# Nanobody mutants against a bacterial cold-shock protein

Target, a bacterial cold-shock protein: MRRRGNLTGTVKWFNNKKGYGFIGREDGPDVFVHYSAILEEGYRSLSEGDFVEFDIVTGPKGPQAANVTKKKD

Starting nanobody, numbered sequentially along the chain: QVKLQQSGGGLVQPGGSLRLSCAASESLSSFIGLGWYRQAPGNQRELVATITIQGFIKYADSVKGRFTISRDNAKNTVYLQMNNLEPGDTAVYYCNLDRLLSRSRTPEYWGQGTQVTVSS

Predicted starting complex, target first:
Amino acid sequence: MRRRGNLTGTVKWFNNKKGYGFIGREDGPDVFVHYSAILEEGYRSLSEGDFVEFDIVTGPKGPQAANVTKKKD
Amino acid sequence: QVKLQQSGGGLVQPGGSLRLSCAASESLSSFIGLGWYRQAPGNQRELVATITIQGFIKYADSVKGRFTISRDNAKNTVYLQMNNLEPGDTAVYYCNLDRLLSRSRTPEYWGQGTQVTVSS
């Protein structure tokens, strides 16, 4: 169980057709992200280098991103 | 080298159903993403459905509610159940598996393709 708001990271890669990728973090391991975790309206996509805010939740195969939003520095 | 063997497919009337199978030569747990693509003559290959090792599923809008992707880890097989088929579903269907070698490297593997034809 668990969640925390306001973690930040940088998208390492994201395959927009398949809808998944990884977010890199300075303070922990890379985190799996699926497009369904993206909160922004419209086209849910990420690009390498995007700065994001997110939560980590426990998924069936370990930690994964939730409530992902793109941020400006 | 991973080998993918597809089966299923064929000719079906509109409104009919087919189930496609894709058997992998190794455990499906080696892959981060499993999916189905299709290509009709004269068109580019398009995504139909994916399922990730984490359990997330994505469908193309044109197949939502009609197609279901699933897997059987004991048989190392990915399935695509296709219901309420329409002539626009006519295409060669390919399974596609992504192996995660590192957080930045995801080599992919393709099945040989199987024809699905929906007669009007």

Nothing was measured in a laboratory: all structures and effects on binding were computational predictions.

## p.Phe56Tyr

The change p.Phe56Tyr was expected to weaken binding. In the starting design, CDR2 residue Phe56 lay against the target's Phe32, His34 and Gln64. The mutant could not be placed reliably, perhaps because the added hydroxyl did not fit there.

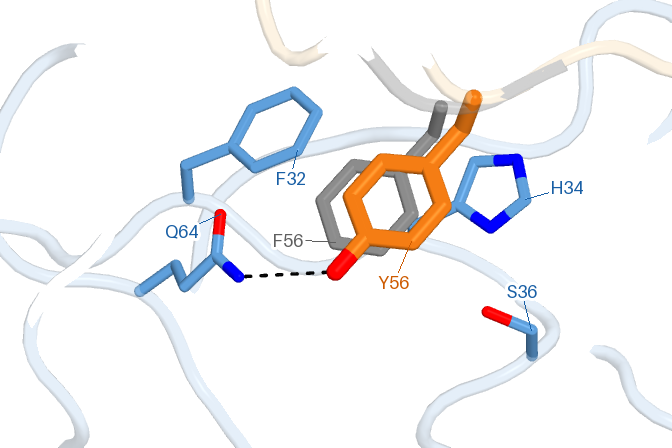
The change p.Phe56Tyr beside target Phe32, His34, Ser36 and Gln64, with the old side chain gray, the new one orange and the target's residues blue. Throughout, dashed lines are the polar contacts of just the one model drawn; a bond that most other predictions lack is treated as absent in the text.

## p.Phe56Asn

With p.Phe56Asn in place, the binder was predicted to outperform the running best, still the starting design. Asn56 retained only the contact with target His34. However, binder Thr50 gained a hydrogen bond to the target's Lys18 backbone, while binder Gln54 bonded to the target's Gly62 backbone and reached its Gln64. Exchanging the ring for a compact amide may have let CDR2 settle more closely. This mutant became the running best.

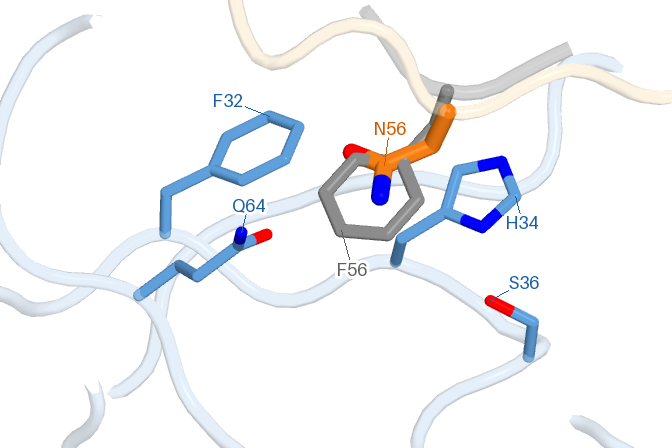
The change p.Phe56Asn with target Phe32, His34, Ser36 and Gln64.

## p.Ile53Arg/p.Asn56Tyr

In the presence of p.Ile53Arg/p.Asn56Tyr, modelled binding appeared greatly diminished. In CDR2, Ile53 had rested on target Lys61 and Asn56 on target His34, and no dependable pose remained. Arginine may have repelled the lysine, and Tyr56 had already fared poorly, but their effects were not separated.

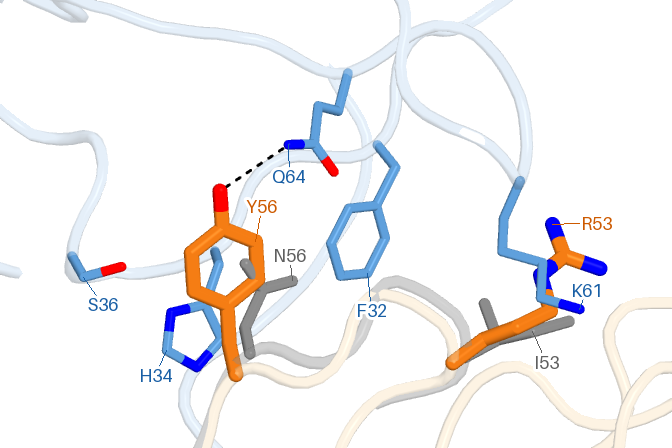
The changes p.Ile53Arg/p.Asn56Tyr with target Phe32, His34, Lys61 and Gln64.

## p.Asp98Lys/p.Ser104Ala

Here p.Asp98Lys/p.Ser104Ala was examined, and predicted binding fell sharply. In CDR3, Asp98 had formed a salt bridge with target Lys18 and a hydrogen bond with target Tyr20, whereas Ser104 only grazed target Trp13. The mutant's placement was uncertain. Losing the carboxylate and setting a positive charge beside Lys18 was the likelier cause.

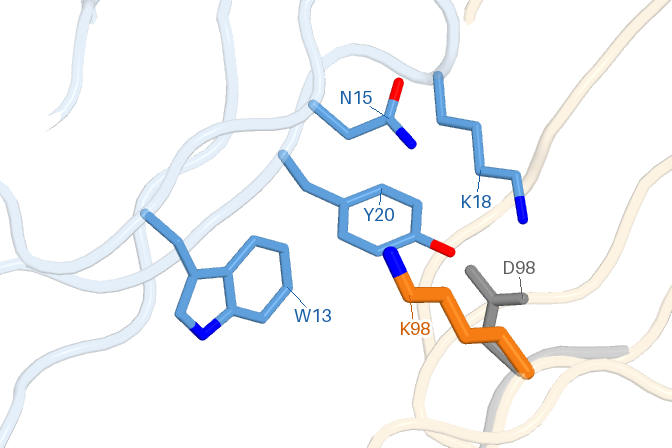
The change p.Asp98Lys, laid onto the earlier pose, with target Trp13, Lys18 and Tyr20.

## p.Ile53Phe/p.Gln54Phe

The pair p.Ile53Phe/p.Gln54Phe was expected to improve binding. Phe53 kept isoleucine's contact with target Lys61. Phe54 gave up glutamine's hydrogen bonds to the target's Lys61 and Gly62 backbone, but lay against both residues as well as Phe32 and Gln64. Broader nonpolar contact may have outweighed the lost bonds, even though the binder's framework Arg71 now sat near the similarly charged Lys61. Both changes were carried forward.

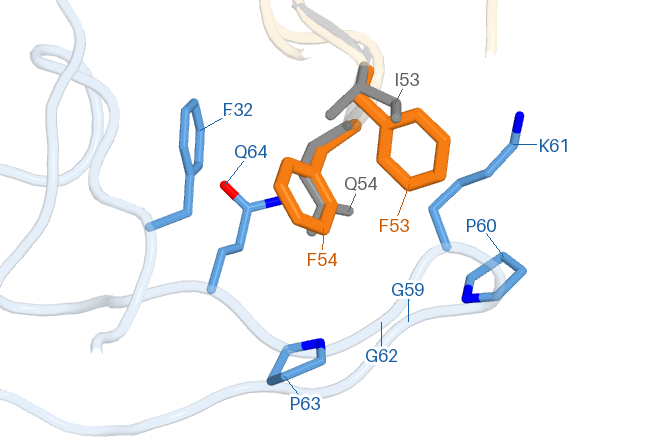
The changes p.Ile53Phe/p.Gln54Phe with target Phe32, Lys61, Gly62 and Gln64.

## p.Thr50Ser/p.Leu100Gln

With p.Thr50Ser/p.Leu100Gln in place, the binder was predicted to fall far short of the running best. Thr50 in CDR2 had touched target Lys18 and bonded to its backbone, and Leu100 in CDR3 had covered target Phe22. Both changes removed nonpolar surface, which might explain why no convincing complex emerged.

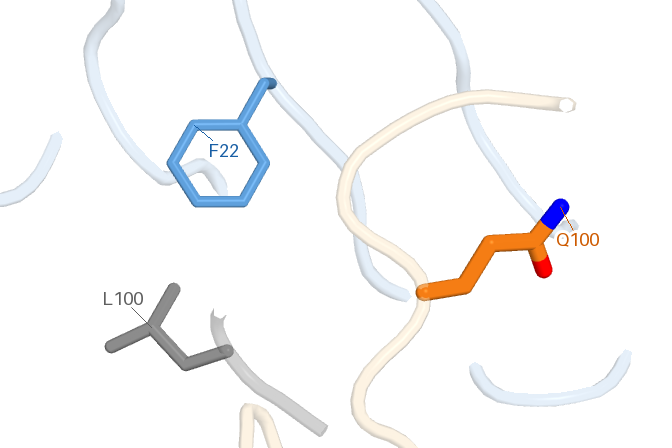
The change p.Leu100Gln, laid onto the earlier pose, with target Phe22.

## p.Asp98Ala/p.Ser104Phe

In the presence of p.Asp98Ala/p.Ser104Phe, computed binding appeared much weaker, and the pose was unreliable. Alanine could not reproduce Asp98's bonds to target Lys18 and Tyr20, so losing the acid might have sufficed without any charge reversal. The bulky Phe104, replacing a serine at the edge of target Trp13, could also have contributed.

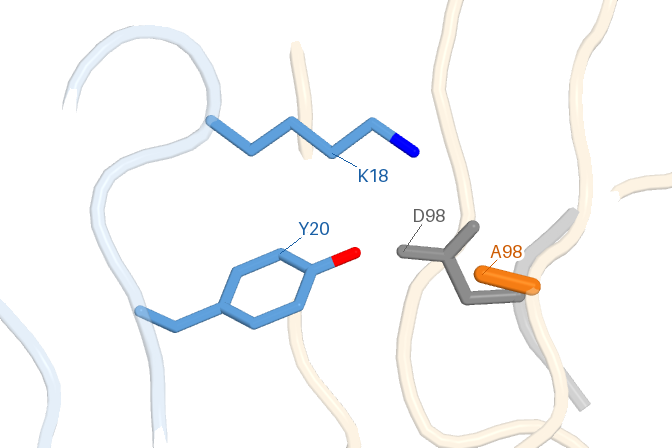
The change p.Asp98Ala, laid onto the earlier pose, with target Lys18 and Tyr20.

## p.Asn56Thr/p.Arg105Gly

Here p.Asn56Thr/p.Arg105Gly was examined, and predicted binding was greatly reduced. Thr56 still touched target His34 but lacked the hydrogen bond that Asn56 made to target Gln64 in the running best. Gly105 brushed target Trp13, where arginine had no lasting contact, and binder Arg103 left target Asp30. The missing amide, a more flexible CDR3, or both could have been responsible.

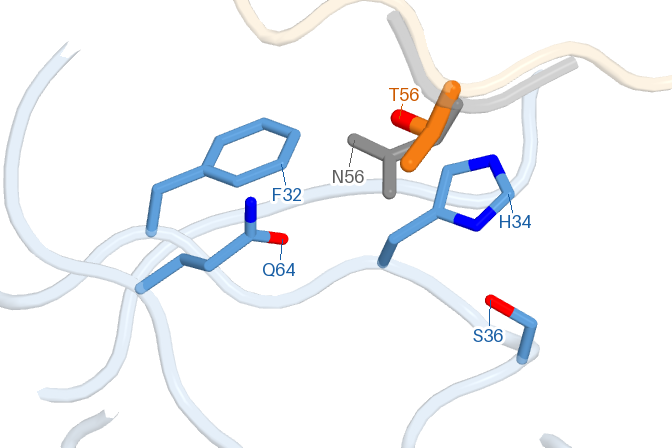
The change p.Asn56Thr with target Phe32, His34, Ser36 and Gln64.

## p.Leu34Met

The change p.Leu34Met was expected to weaken binding severely. Neither side chain at this CDR1 position held a contact with the target, yet binder Thr50 lost its bond to the target's Lys18 backbone. The contacts did not explain so large a drop, though altered packing within the nanobody might have.

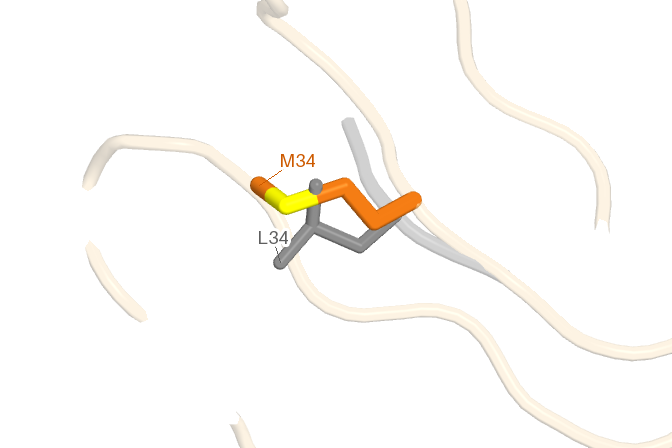
The change p.Leu34Met, with no target residue near enough to draw.

## p.Ile32Val/p.Asp98Ser

With p.Ile32Val/p.Asp98Ser in place, the binder was predicted to underperform the running best by a wide margin. Ile32 in CDR1 had nestled against target Phe22 and Phe32. Valine offered those rings less surface, and serine could not replace Asp98's salt bridge to target Lys18. As with the other replacements of Asp98, no trustworthy pose was found.

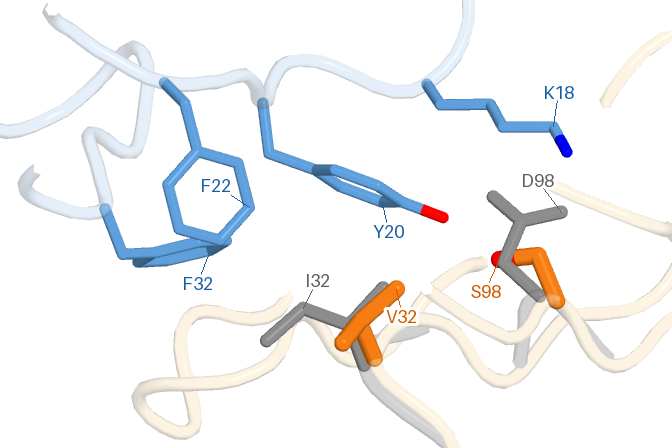
The changes p.Ile32Val/p.Asp98Ser, laid onto the earlier pose, with target Lys18, Tyr20, Phe22 and Phe32.

## p.Ile57Thr/p.Asn96Phe

In the presence of p.Ile57Thr/p.Asn96Phe, modelled binding appeared heavily impaired, with no well-defined placement. Ile57 in CDR2 had only skimmed target His34 and Tyr35, but Asn96 in CDR3 had hydrogen-bonded to target Lys18. Phenylalanine could not make that bond and may have crowded the lysine, making it the stronger suspect.

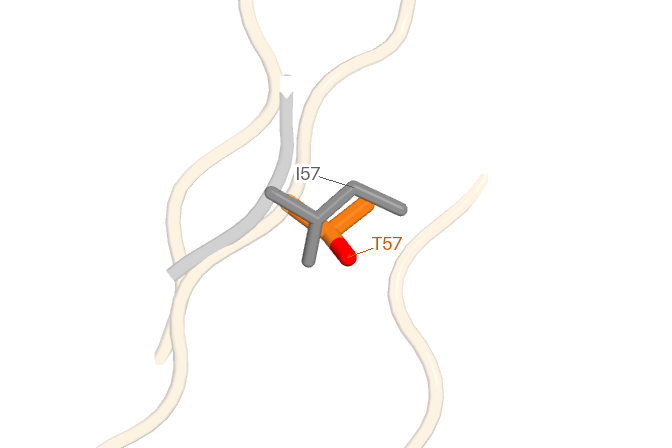
The change p.Ile57Thr, laid onto the earlier pose, with no target residue near enough to draw.

## p.Thr50Gln/p.Phe53Gln

Here p.Thr50Gln/p.Phe53Gln was examined, and predicted binding was diminished. Gln50 touched target Lys18 and Tyr20 but lacked threonine's backbone hydrogen bond, while Gln53 hardly reached target Lys61, on which the ring had rested. Binder Ile32 also met target Tyr20. Polar side chains may have suited these CDR2 sites less well, though neither change was tested alone.

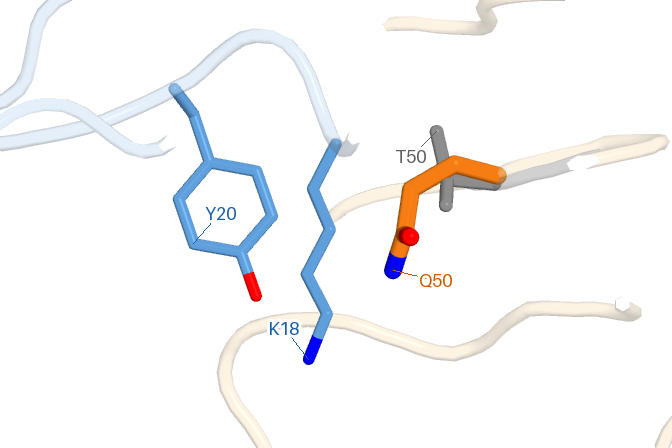
The change p.Thr50Gln with target Lys18 and Tyr20.

## p.Gly33Ala

The change p.Gly33Ala was expected to leave binding about as it was. The added methyl in CDR1 turned a glancing contact with target Tyr20 into firmer packing, and binder Ile32 also reached that ring. Meanwhile, binder Thr52 left Tyr20 and binder Thr50 lost its bond to the target's Lys18 backbone. Gains and losses seemed to cancel, and the change was not kept.

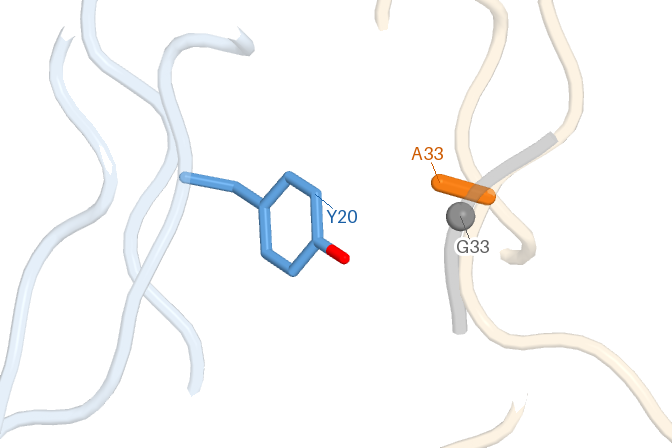
The change p.Gly33Ala with target Tyr20.

## p.Arg103Leu

With p.Arg103Leu in place, the binder was predicted to underperform the running best. Leucine preserved this CDR3 position's contacts with target Phe22 and Asp30, but the hydrogen bond from its backbone to target Trp13 disappeared. Arginine may have positioned the loop better, and its charge probably suited the acidic Asp30.

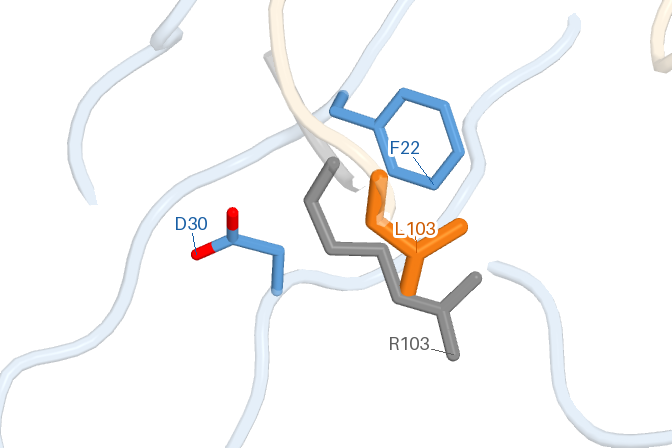
The change p.Arg103Leu with target Phe22 and Asp30.

## p.Arg105Trp

In the presence of p.Arg105Trp, computed binding appeared essentially unaffected. Neither residue engaged the target consistently, so the large ring apparently had little to offer here. Binder Arg103 lost its contact with target Asp30 at no evident cost. Arg105 was retained.

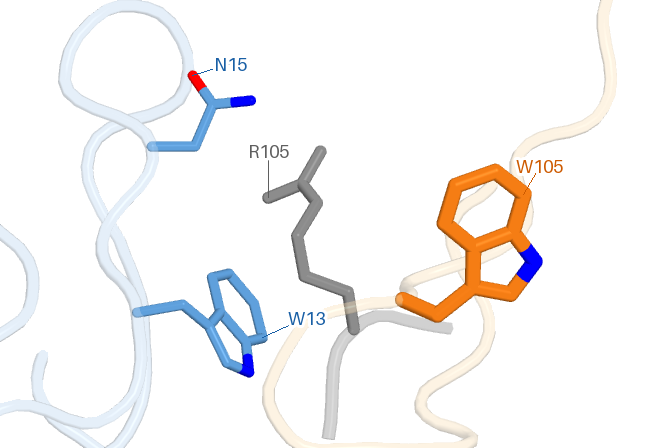
The change p.Arg105Trp with target Trp13 and Asn15.

## p.Thr106Val

Here p.Thr106Val was examined, and predicted binding hardly moved. Valine leaned on target Trp13, whereas Thr106 had no stable contact in the running best. This extra nonpolar contact from CDR3 was apparently too minor to matter, and the change was dropped.

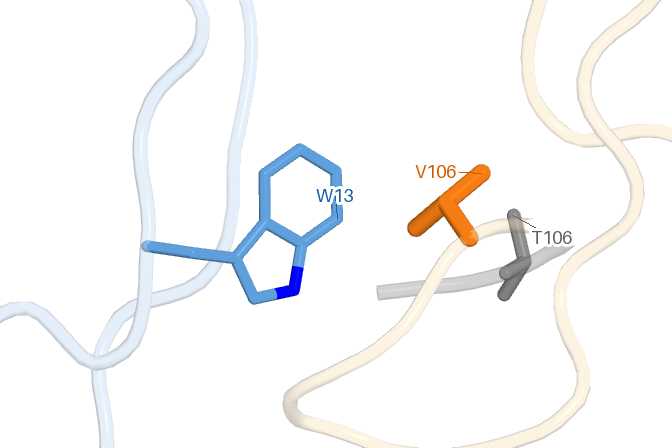
The change p.Thr106Val with target Trp13.

## p.Thr50Val/p.Pro107Glu

The pair p.Thr50Val/p.Pro107Glu was expected to improve binding. Val50 stayed against target Lys18 without threonine's hydrogen bond, and binder Ile32 gained contact with target Tyr20. Position 107 in CDR3 had no persistent contact before or after. Valine may have suited the lysine's hydrocarbon stem, or glutamate may have helped through loop shape or overall charge. Both changes were kept.

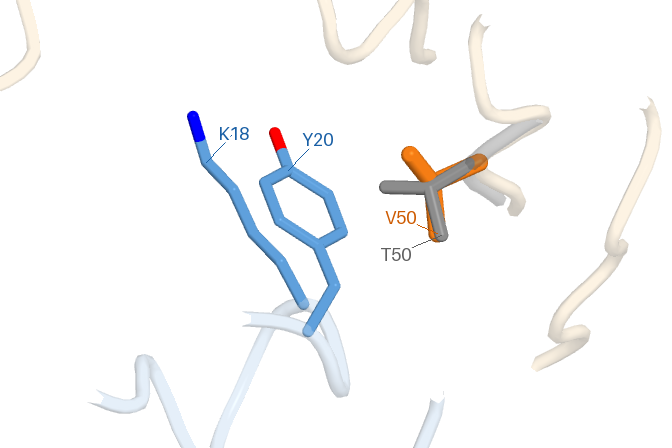
The change p.Thr50Val with target Lys18 and Tyr20.

## Final design

The best design overall carried p.Thr50Val/p.Ile53Phe/p.Gln54Phe/p.Phe56Asn/p.Pro107Glu. It had a confidently modelled interface and was predicted to bind far better than the starting nanobody.

Final sequence: QVKLQQSGGGLVQPGGSLRLSCAASESLSSFIGLGWYRQAPGNQRELVAVITFFGNIKYADSVKGRFTISRDNAKNTVYLQMNNLEPGDTAVYYCNLDRLLSRSRTEEYWGQGTQVTVSS

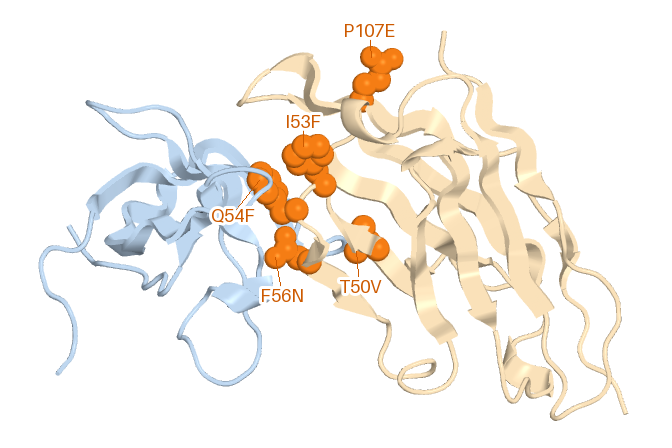
The final complex, with the target pale blue, the binder pale orange and the side chains that differ from the start as orange spheres.

## What the predictions favored

The predictions favored polar and acidic partners for target Lys18: binder Asn96 hydrogen-bonded to it, while Asp98 and Glu108 formed salt bridges. Asp98 also bonded to target Tyr20. Every mutant lacking Asn96 or Asp98 fared far worse, although each carried a second change.

The target's exposed aromatic rings were best served by nonpolar surface, with binder Ile32 and Thr52 on Tyr20 and Phe32, and Leu100 on Phe22. In CDR2, the favored combination set Val50 against target Lys18, Phe53 and Phe54 around target Lys61, and the small amide of Asn56 beside target His34 and Gln64. Binder Arg103 was preferred over leucine near target Trp13, Phe22 and Asp30. Binder Lys58, never varied, bonded to the target's Asn16 and Lys17 backbone and lay against its Tyr35.

On the binder, the predictions argued against an aromatic ring at position 56 and methionine at 34 and, less directly, against polar or positive residues at 53 and glutamine at 100. Adding nonpolar surface at 33, 105 or 106 brought no predicted benefit.